Side-chain substitutions in a nanobody against a Stenotrophomonas AraC/XylS-type domain

Target sequence: MRRAIDYIEQHLYEPVCVEQLAAAACMSRFHFARTFRAHTGLSPMEYLRQRRIEQARHLLREGGRKVCQVASDLCFFDQSHFVRSFRRATGCTPARYAAAARAA

Starting nanobody: QVQLQESGGGLVQAGGSLRLSCAASGYSISDYDMGWYRQAPGKEREFVAAIYEDDSTNYADSVKGRFTISRDNAKNTVYLQMNSLKPEDTAVYYCAAKDPSSDMLSYWGQGTQVTVSS

Modelled complex:
Amino acid sequence: MRRAIDYIEQHLYEPVCVEQLAAAACMSRFHFARTFRAHTGLSPMEYLRQRRIEQARHLLREGGRKVCQVASDLCFFDQSHFVRSFRRATGCTPARYAAAARAA
Amino acid sequence: QVQLQESGGGLVQAGGSLRLSCAASGYSISDYDMGWYRQAPGKEREFVAAIYEDDSTNYADSVKGRFTISRDNAKNTVYLQMNSLKPEDTAVYYCAAKDPSSDMLSYWGQGTQVTVSS
């Protein structure tokens, strides 16, 4: 299980599918998905999304990147999908979050 | 096993046209949102175009009016028609896919090089 989590942390900026995570854990996809949820409380893809949103918060606090570039870097399909996911997770848009972080 | 294979890249003069193809295997493209991304040397990857499961489309501002994304579900292939090419369009172009219920890319291909000379 640690190997799959390490794979996630090492591939935040690349497309990732469940088959790759299962392979990193040396498990079948079916067994991996069940075991991952038992250990983390999240599906593999929910865990990845949470980690990418946390990384997005970091990148937005640093500044210097457009919202669309952060979305592309973290492998969100487009800016709209990223904004929706970011707002659902954090309660505000990426642009507002970045502005608030710079003002603090 | 999902695989995406891009083709149709090459060298073209500014003002010219190219059509990129992305053949999918291991799944039906009618079940996915499909997109094209590009990465120029020394630059970060950028979104180019998307075609959604419902056939709606979206384009980056830099390519609107010049590029057209389409698909042929019978051939399991996505296309990017690139017209009025500029040197700034020089990049490796990647085809990519996500499940419609997802907000993140699951797969992308190896890429095809497009070089636009002035």

The target is an HTH AraC/XylS-type domain-containing protein from Stenotrophomonas. Every structure here is modelled, and each verdict on binding comes from a computed assessment of the interface, not an experiment. Residues are numbered sequentially along each chain, without an antibody numbering scheme.

The site comprises two target loops, one bearing P15 to C17 and the other C75 to D78, and nearby helical residues including M45, L48, R49, R52, H81, R84 and S85. The nanobody's CDR3 lies across this surface, while CDR1, CDR2 and the framework meet the target's F77 and D78. Framework residues E44 and R45 reach the target's Q69, S72 and D73. Each variant is built on the running best, initially the starting nanobody, and compared with it.

1. D103T alters a CDR3 aspartate that packs on the target's F76 and H81, hydrogen-bonds to S85 and forms a backbone-to-backbone hydrogen bond with F77. Predicted binding is reduced. Threonine keeps both hydrogen bonds and the H81 contact but leaves F76. With target arginines nearby, losing the negative charge may be the cost.

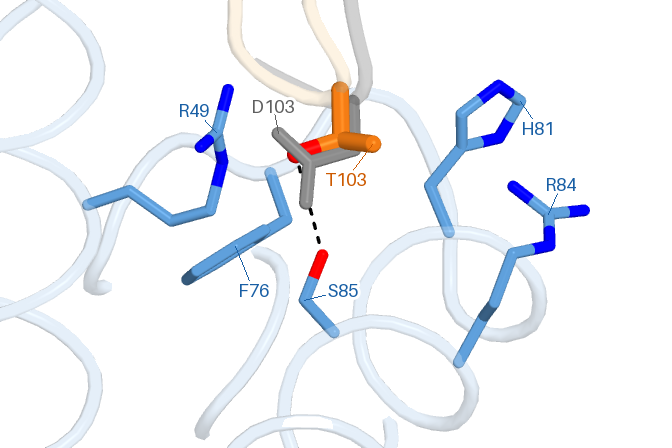
D103T beside target R49, F76, H81, R84 and S85, with the old side chain gray, the new one orange and target residues blue. Here and below, any dashes link polar atoms that lie close in one sampled model; only those that persist from model to model count as bonds in the text.

2. L105I replaces a CDR3 leucine that rests against the target's P15, C75 and F77 and pairs its backbone with that of C75. Predicted affinity increases, and this variant becomes the running best. Isoleucine has the same partners, so the contacts do not explain the gain. Its branch near the backbone may favor an extended conformation suited to the pairing.

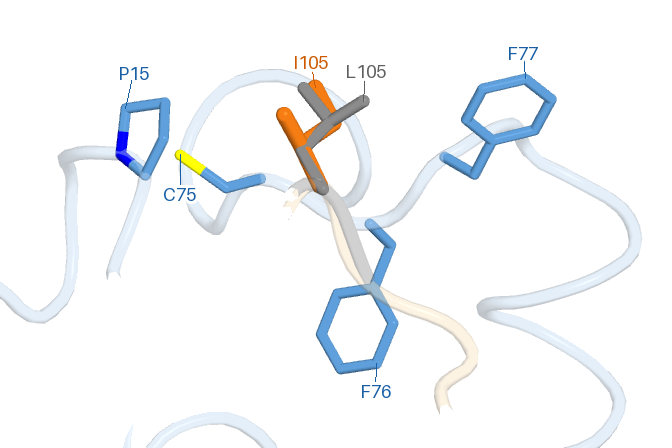
L105I with target P15, C75, F76 and F77.

3. S106N changes the next CDR3 residue, a serine that only grazes the target's P15, V16 and C17. The variant scores below the running best in predicted binding. Asparagine brushes the same residues plus target M45 without gaining a firm contact. A larger polar group may be awkward to accommodate here.

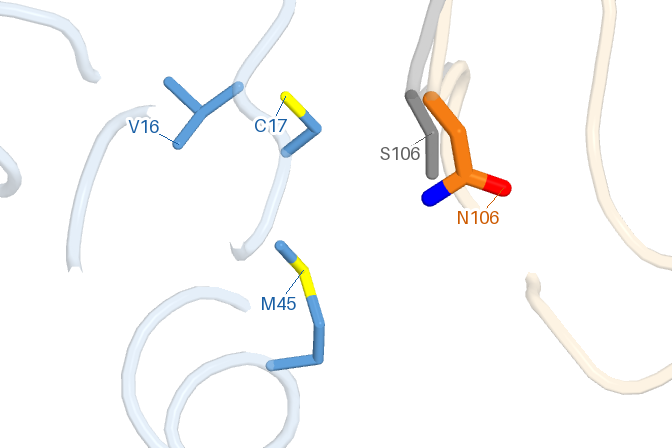
S106N with target V16, C17 and M45.

4. M104D substitutes aspartate for the CDR3 methionine that packs against the target's L48, R49, R52 and F76. Predicted binding is greatly reduced, and the model cannot place the nanobody reliably. Two arginines might seem to invite an acid, but their long stems, together with leucine and phenylalanine, offer a nonpolar surface. A short, charged side chain probably cannot cover it and is costly to strip of water.

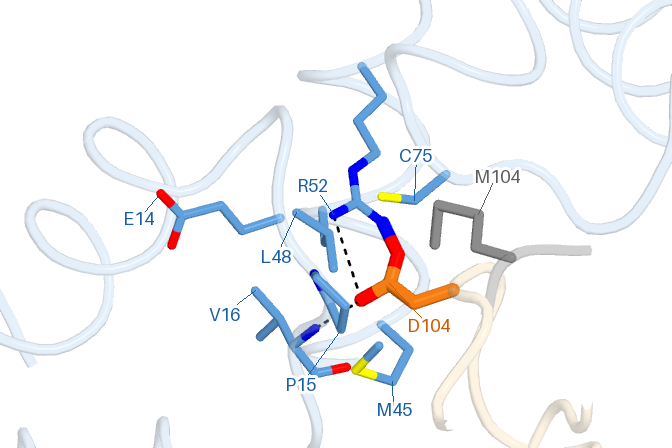
M104D with target E14, P15, V16, M45, L48, R52 and C75.

5. Y107F removes the hydroxyl from a CDR3 tyrosine lying against the target's C17. By the model, this nanobody is less likely to bind. Phenylalanine still packs on C17, so the contacts leave the decline unexplained.

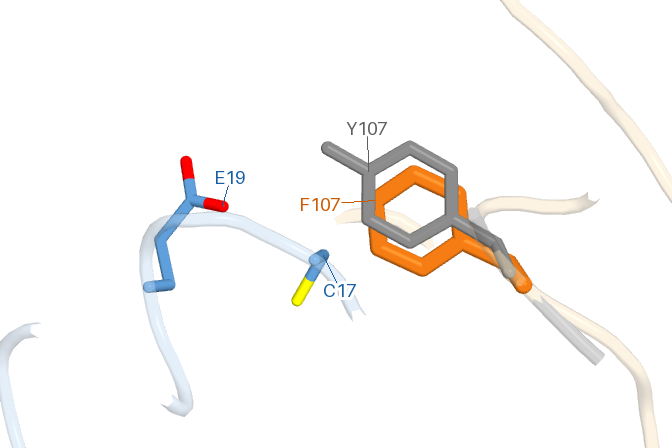
Y107F with target C17 and E19.

6. S102K and D103E are made together in CDR3. The serine lightly touches target R49, while the aspartate now forms a salt bridge with that arginine alongside its contacts with F76, F77, H81 and S85. The pair is predicted to diminish binding. Lysine merely skims H81. Glutamate retains the backbone bond and packs on F76, H81 and S85, but loses the salt bridge and the S85 hydrogen bond. Either the longer acid or the added positive charge could be responsible.

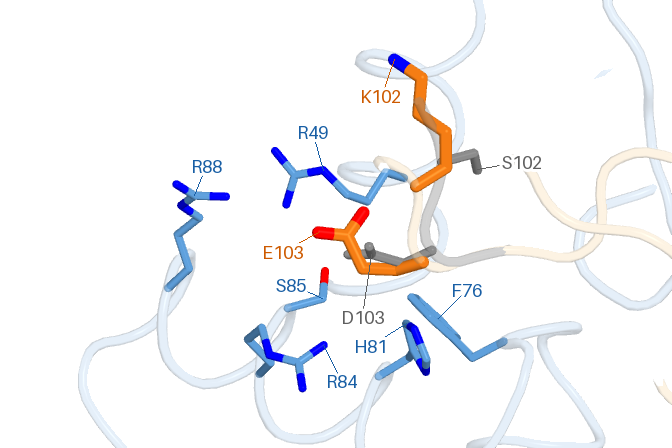
S102K and D103E with target R49, F76, H81, R84, S85 and R88.

7. K98F puts phenylalanine in place of a CDR3 lysine that packs on the target's F77 and H81. Predicted affinity decreases sharply, and no dependable binding arrangement emerges. A flexible chain can bend around these two target rings, whereas a rigid aromatic group may not fit.

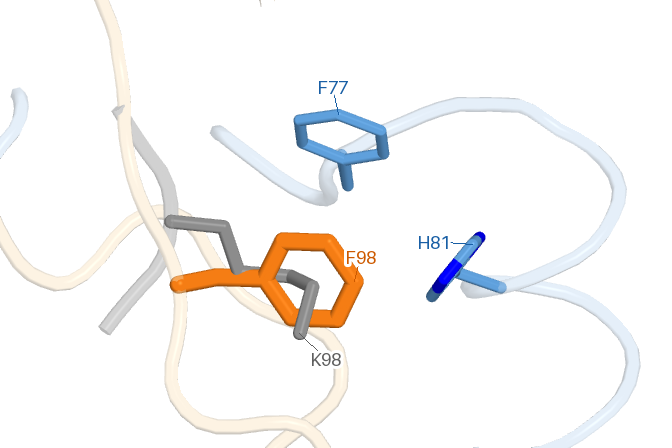
K98F with target F77 and H81.

8. Y52K changes a CDR2 tyrosine that packs on target F77 and hydrogen-bonds to D78. The model rates this variant less likely to bind. Lysine could in principle pair with D78, but it loses both interactions and makes only a glancing contact with H81. Tyrosine probably suits the spot by offering a ring to one neighbor and a hydroxyl to the other.

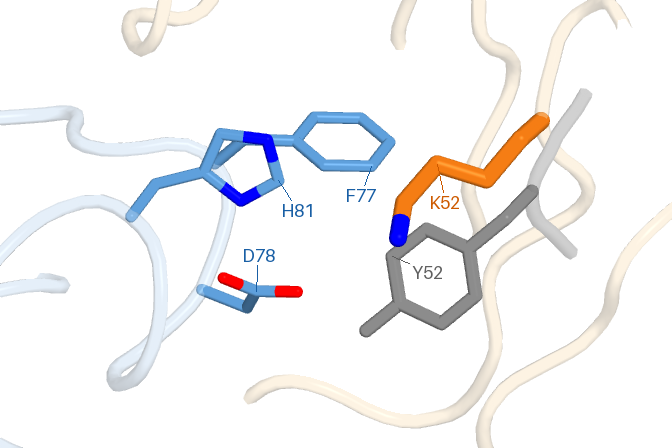
Y52K with target F77, D78 and H81.

9. I105T exchanges the isoleucine lying on the target's P15, C75 and F77 for a smaller, polar residue. Predicted binding is reduced. Threonine preserves the P15 contact and the backbone bond to C75, but no longer packs on C75 or F77. Since it also branches near the backbone, branching alone seems insufficient, and nonpolar bulk probably matters.

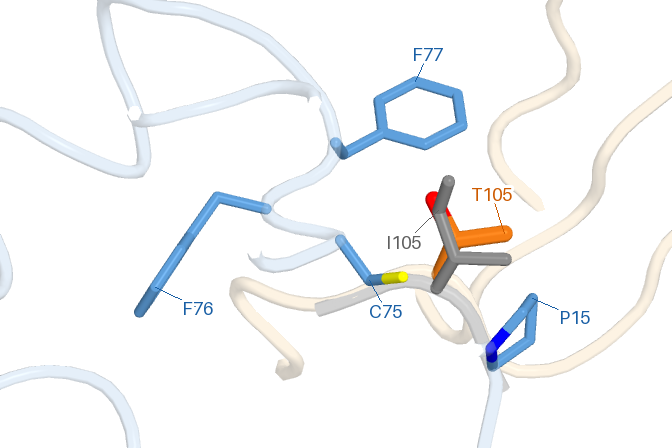
I105T with target P15, C75, F76 and F77.

10. G35Y adds a large side chain at a CDR1 glycine that has only marginal contact with target F77. The variant falls far below the running best in predicted binding, with no trustworthy model of the complex. Glycine likely leaves room for F77 among the surrounding nanobody residues, room that tyrosine would occupy.

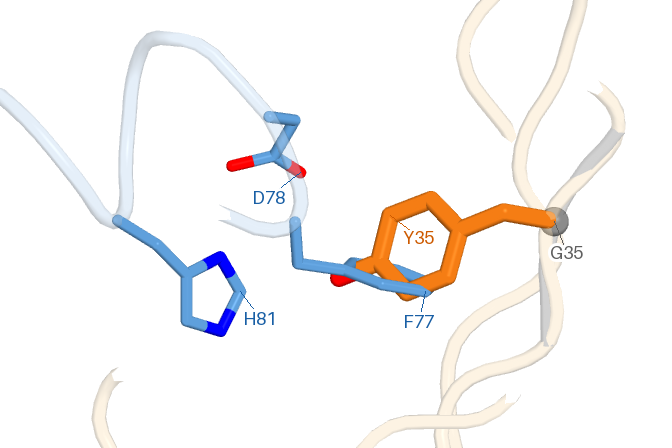
G35Y, with the variant laid onto the earlier design's pose, beside target F77, D78 and H81.

11. D33N neutralizes a CDR1 aspartate that sits against the target's F77. Predicted binding is essentially unchanged, and the running best keeps its aspartate. Asparagine has a similar shape and makes the same contact, suggesting that the charge matters little here.

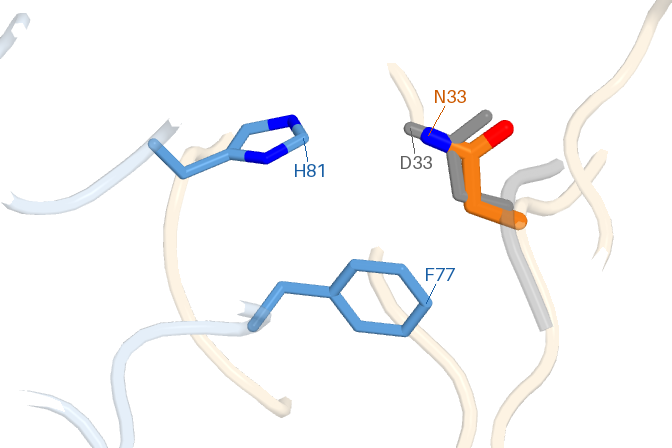
D33N with target F77 and H81.

12. S106G removes the side chain of the serine at the edge of the target's P15, V16 and C17. Predicted binding is improved, and the substitution is carried forward. Glycine itself only brushes V16 and C17, but its neighbors shift. The nanobody's D99 and M104 gain packing on target M45, and Y107 reaches E19, while D103 leaves F76. Less bulk or more backbone freedom may let CDR3 settle better, consistent with the decline seen for asparagine.

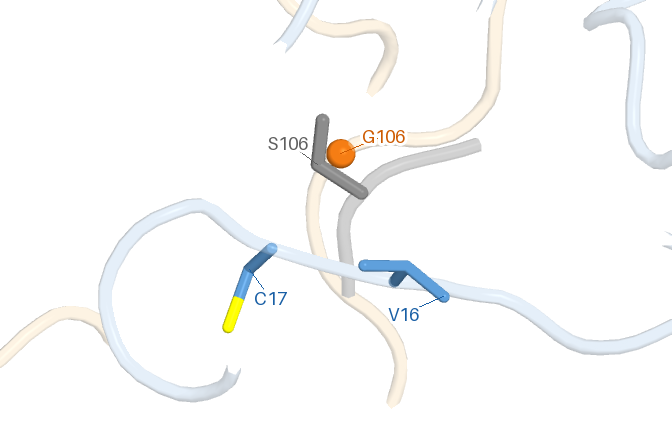
S106G with target V16 and C17.

13. D103Y is combined with Y107L. In the running best, D103 forms a salt bridge with target R84, hydrogen-bonds to S85 and the F77 backbone, and packs on H81. Y107 touches target C17 and hydrogen-bonds to E19. Predicted affinity decreases. The new tyrosine keeps the backbone bond, packs on H81, R84 and S85 and hydrogen-bonds to R88, but the salt bridge is gone, and leucine finds no lasting partner. Elsewhere, the nanobody's K98 gains a hydrogen bond to H81 and I105 slips off F77. The new contacts apparently do not offset the losses, though this variant cannot separate the two substitutions.

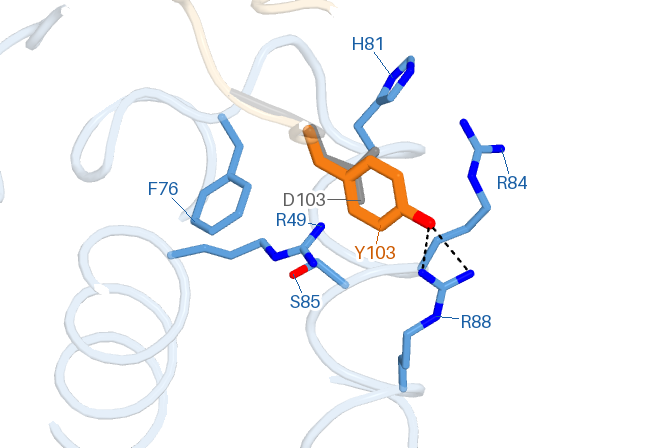
D103Y with target R49, F76, H81, R84, S85 and R88.

14. Y107N changes only the tyrosine that packs on the target's C17 and E19 and hydrogen-bonds to the latter. Predicted binding stays about level, and the running best is retained. Asparagine just grazes C17, so the tyrosine's contacts appear dispensable in this design. Given the earlier decline with phenylalanine, a polar group may be preferred here, although that comparison predates S106G.

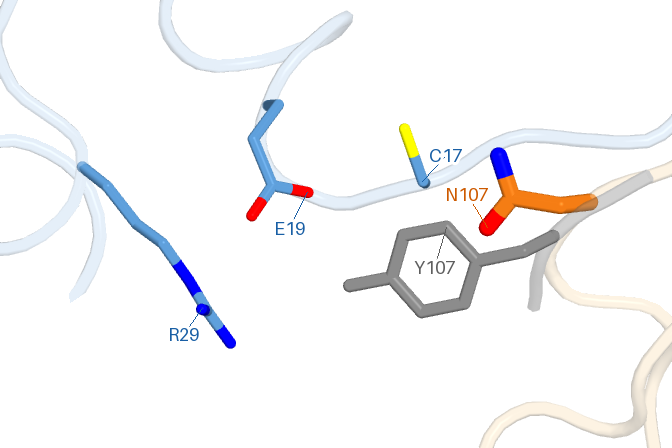
Y107N with target C17, E19 and R29.

15. Y32L and K98L introduce two leucines. The CDR1 tyrosine has no persistent target contact, while the CDR3 lysine packs on target F77 and H81. The pair is predicted to boost binding, and both substitutions enter the running best. L32 stays clear of the target, and L98 keeps the lysine's partners. The nanobody's S101 gains a backbone hydrogen bond to R49, while I105 loses its packing on F77 and Y107 its packing on E19. Leucine at 98 plausibly covers the target rings without burying a charge, but an indirect effect of Y32L cannot be excluded.

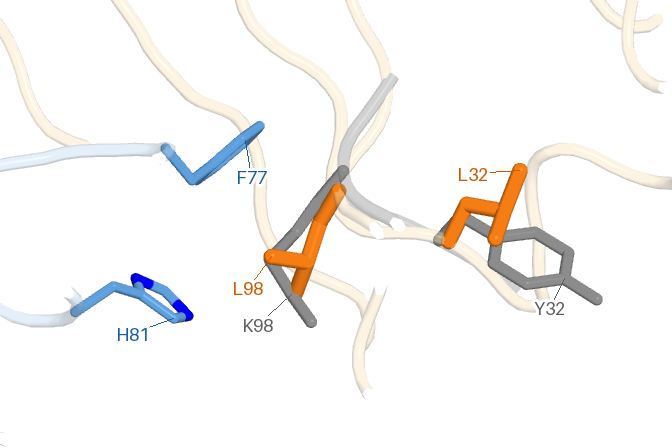
K98L and Y32L with target F77 and H81.

16. L98Y and M104D alter two nonpolar CDR3 residues. The leucine rests on target F77 and H81, and the methionine on M45, L48, R49, R52 and F76. By the model, the variant is far less likely to bind, and its position on the target is uncertain. M104D alone had a similar effect earlier and may suffice here. Tyrosine could repeat the suspected crowding by phenylalanine at 98, but its share is unknown.

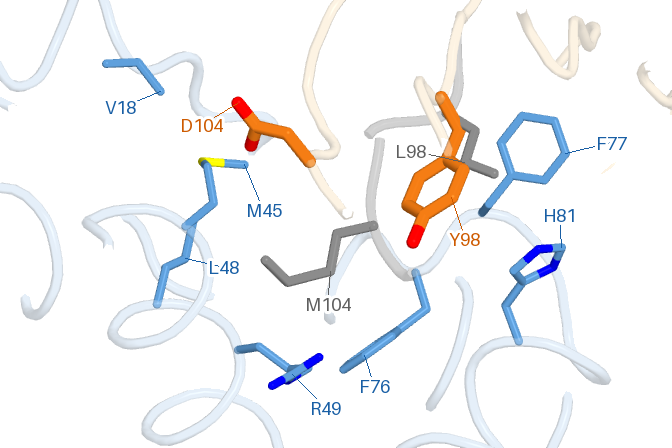
M104D and L98Y, with the variant laid onto the earlier design's pose, beside target V18, M45, L48, R49, F76, F77 and H81.

17. L98T and D103G shrink two side chains that both touch target H81. The leucine also packs on F77, and the aspartate bonds to R84, S85 and the F77 backbone. Predicted affinity decreases steeply. Threonine reaches only F77, and glycine keeps only the backbone bond. The nanobody's S101 loses its bond to R49, W108 leaves V16 and C17, and D99 approaches the like-charged target E19. Y37 gains a hydrogen bond to the F76 backbone and I105 packs on P15, but these seem poor compensation for the combined losses around H81, R84 and S85.

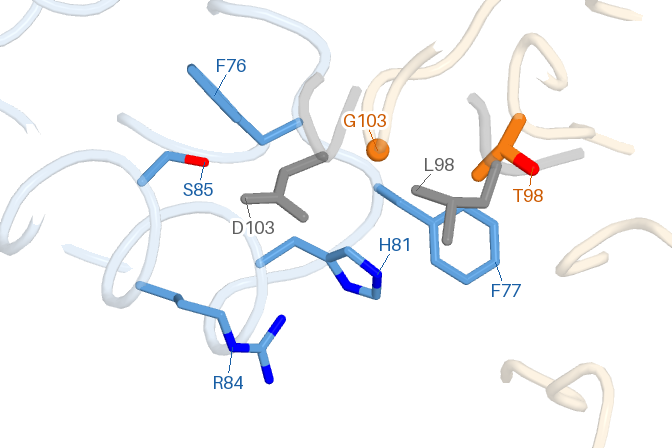
D103G and L98T with target F76, F77, H81, R84 and S85.

18. D103Y now appears alone, replacing the aspartate that engages the target's F77, H81, R84 and S85. Predicted binding is greatly reduced. Tyrosine keeps the backbone bond and packs on H81 and S85, but loses the R84 salt bridge and the S85 hydrogen bond. The nanobody's D33 gains a hydrogen bond to H81, while S101 loses its bond to R49. Taken with the other substitutions at 103, this suggests that the site favors aspartate's combination of short reach and negative charge.

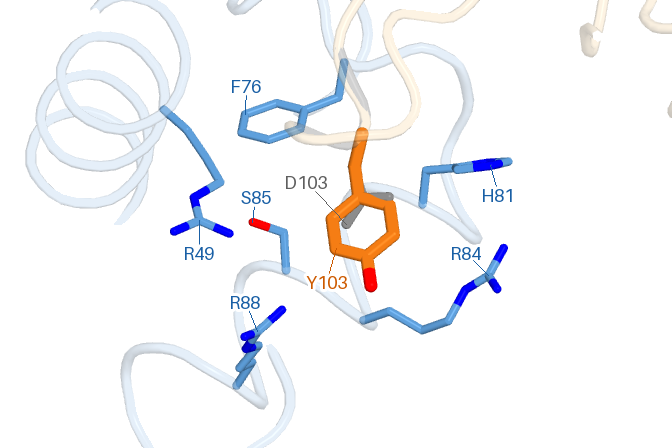
D103Y with target R49, F76, H81, R84, S85 and R88.

The best design overall is variant 15, carrying Y32L, K98L, L105I and S106G. Its predicted binding is far better than that of the starting nanobody, and its interface is modelled with confidence.

Final nanobody: QVQLQESGGGLVQAGGSLRLSCAASGYSISDLDMGWYRQAPGKEREFVAAIYEDDSTNYADSVKGRFTISRDNAKNTVYLQMNSLKPEDTAVYYCAALDPSSDMIGYWGQGTQVTVSS

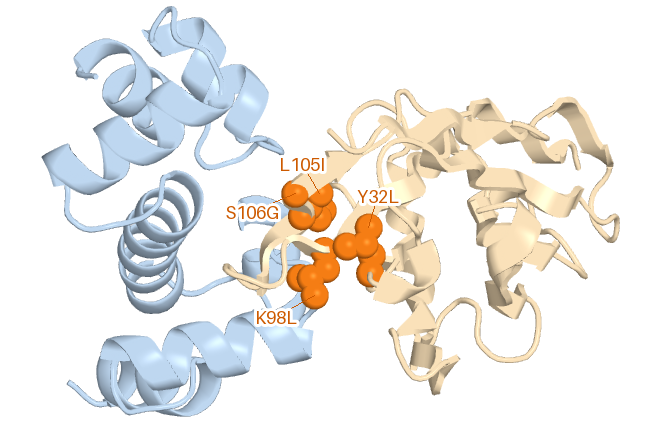
The whole final complex, with the target pale blue, the nanobody pale orange and the side chains that differ from the start as orange spheres.

The predictions favor a binder that encloses the target's F77 and pairs with its loop backbone at C75 and F77, through nanobody residues 105 and 103. In CDR3, they favor aspartate at 103 for target R84 and S85, methionine at 104 for the surface formed by M45, L48, R49, R52 and F76, isoleucine at 105 against C75, and glycine at 106. Leucine suits position 98 beside F77 and H81, although it was introduced only together with L32. Outside CDR3, glycine at 35 appears to leave room for F77, and tyrosine at 52 supplies a hydrogen bond to D78. The framework's Y37, E44, R45, F47 and W108 also contact the target but were never varied.

Asparagine is tolerated at nanobody positions 33 and 107. The predictions argue against aromatic bulk at 35 and 98, an acid at 104, lysine at 52, threonine at 105, a larger side chain at 106, phenylalanine at 107 and any of the tested replacements for D103.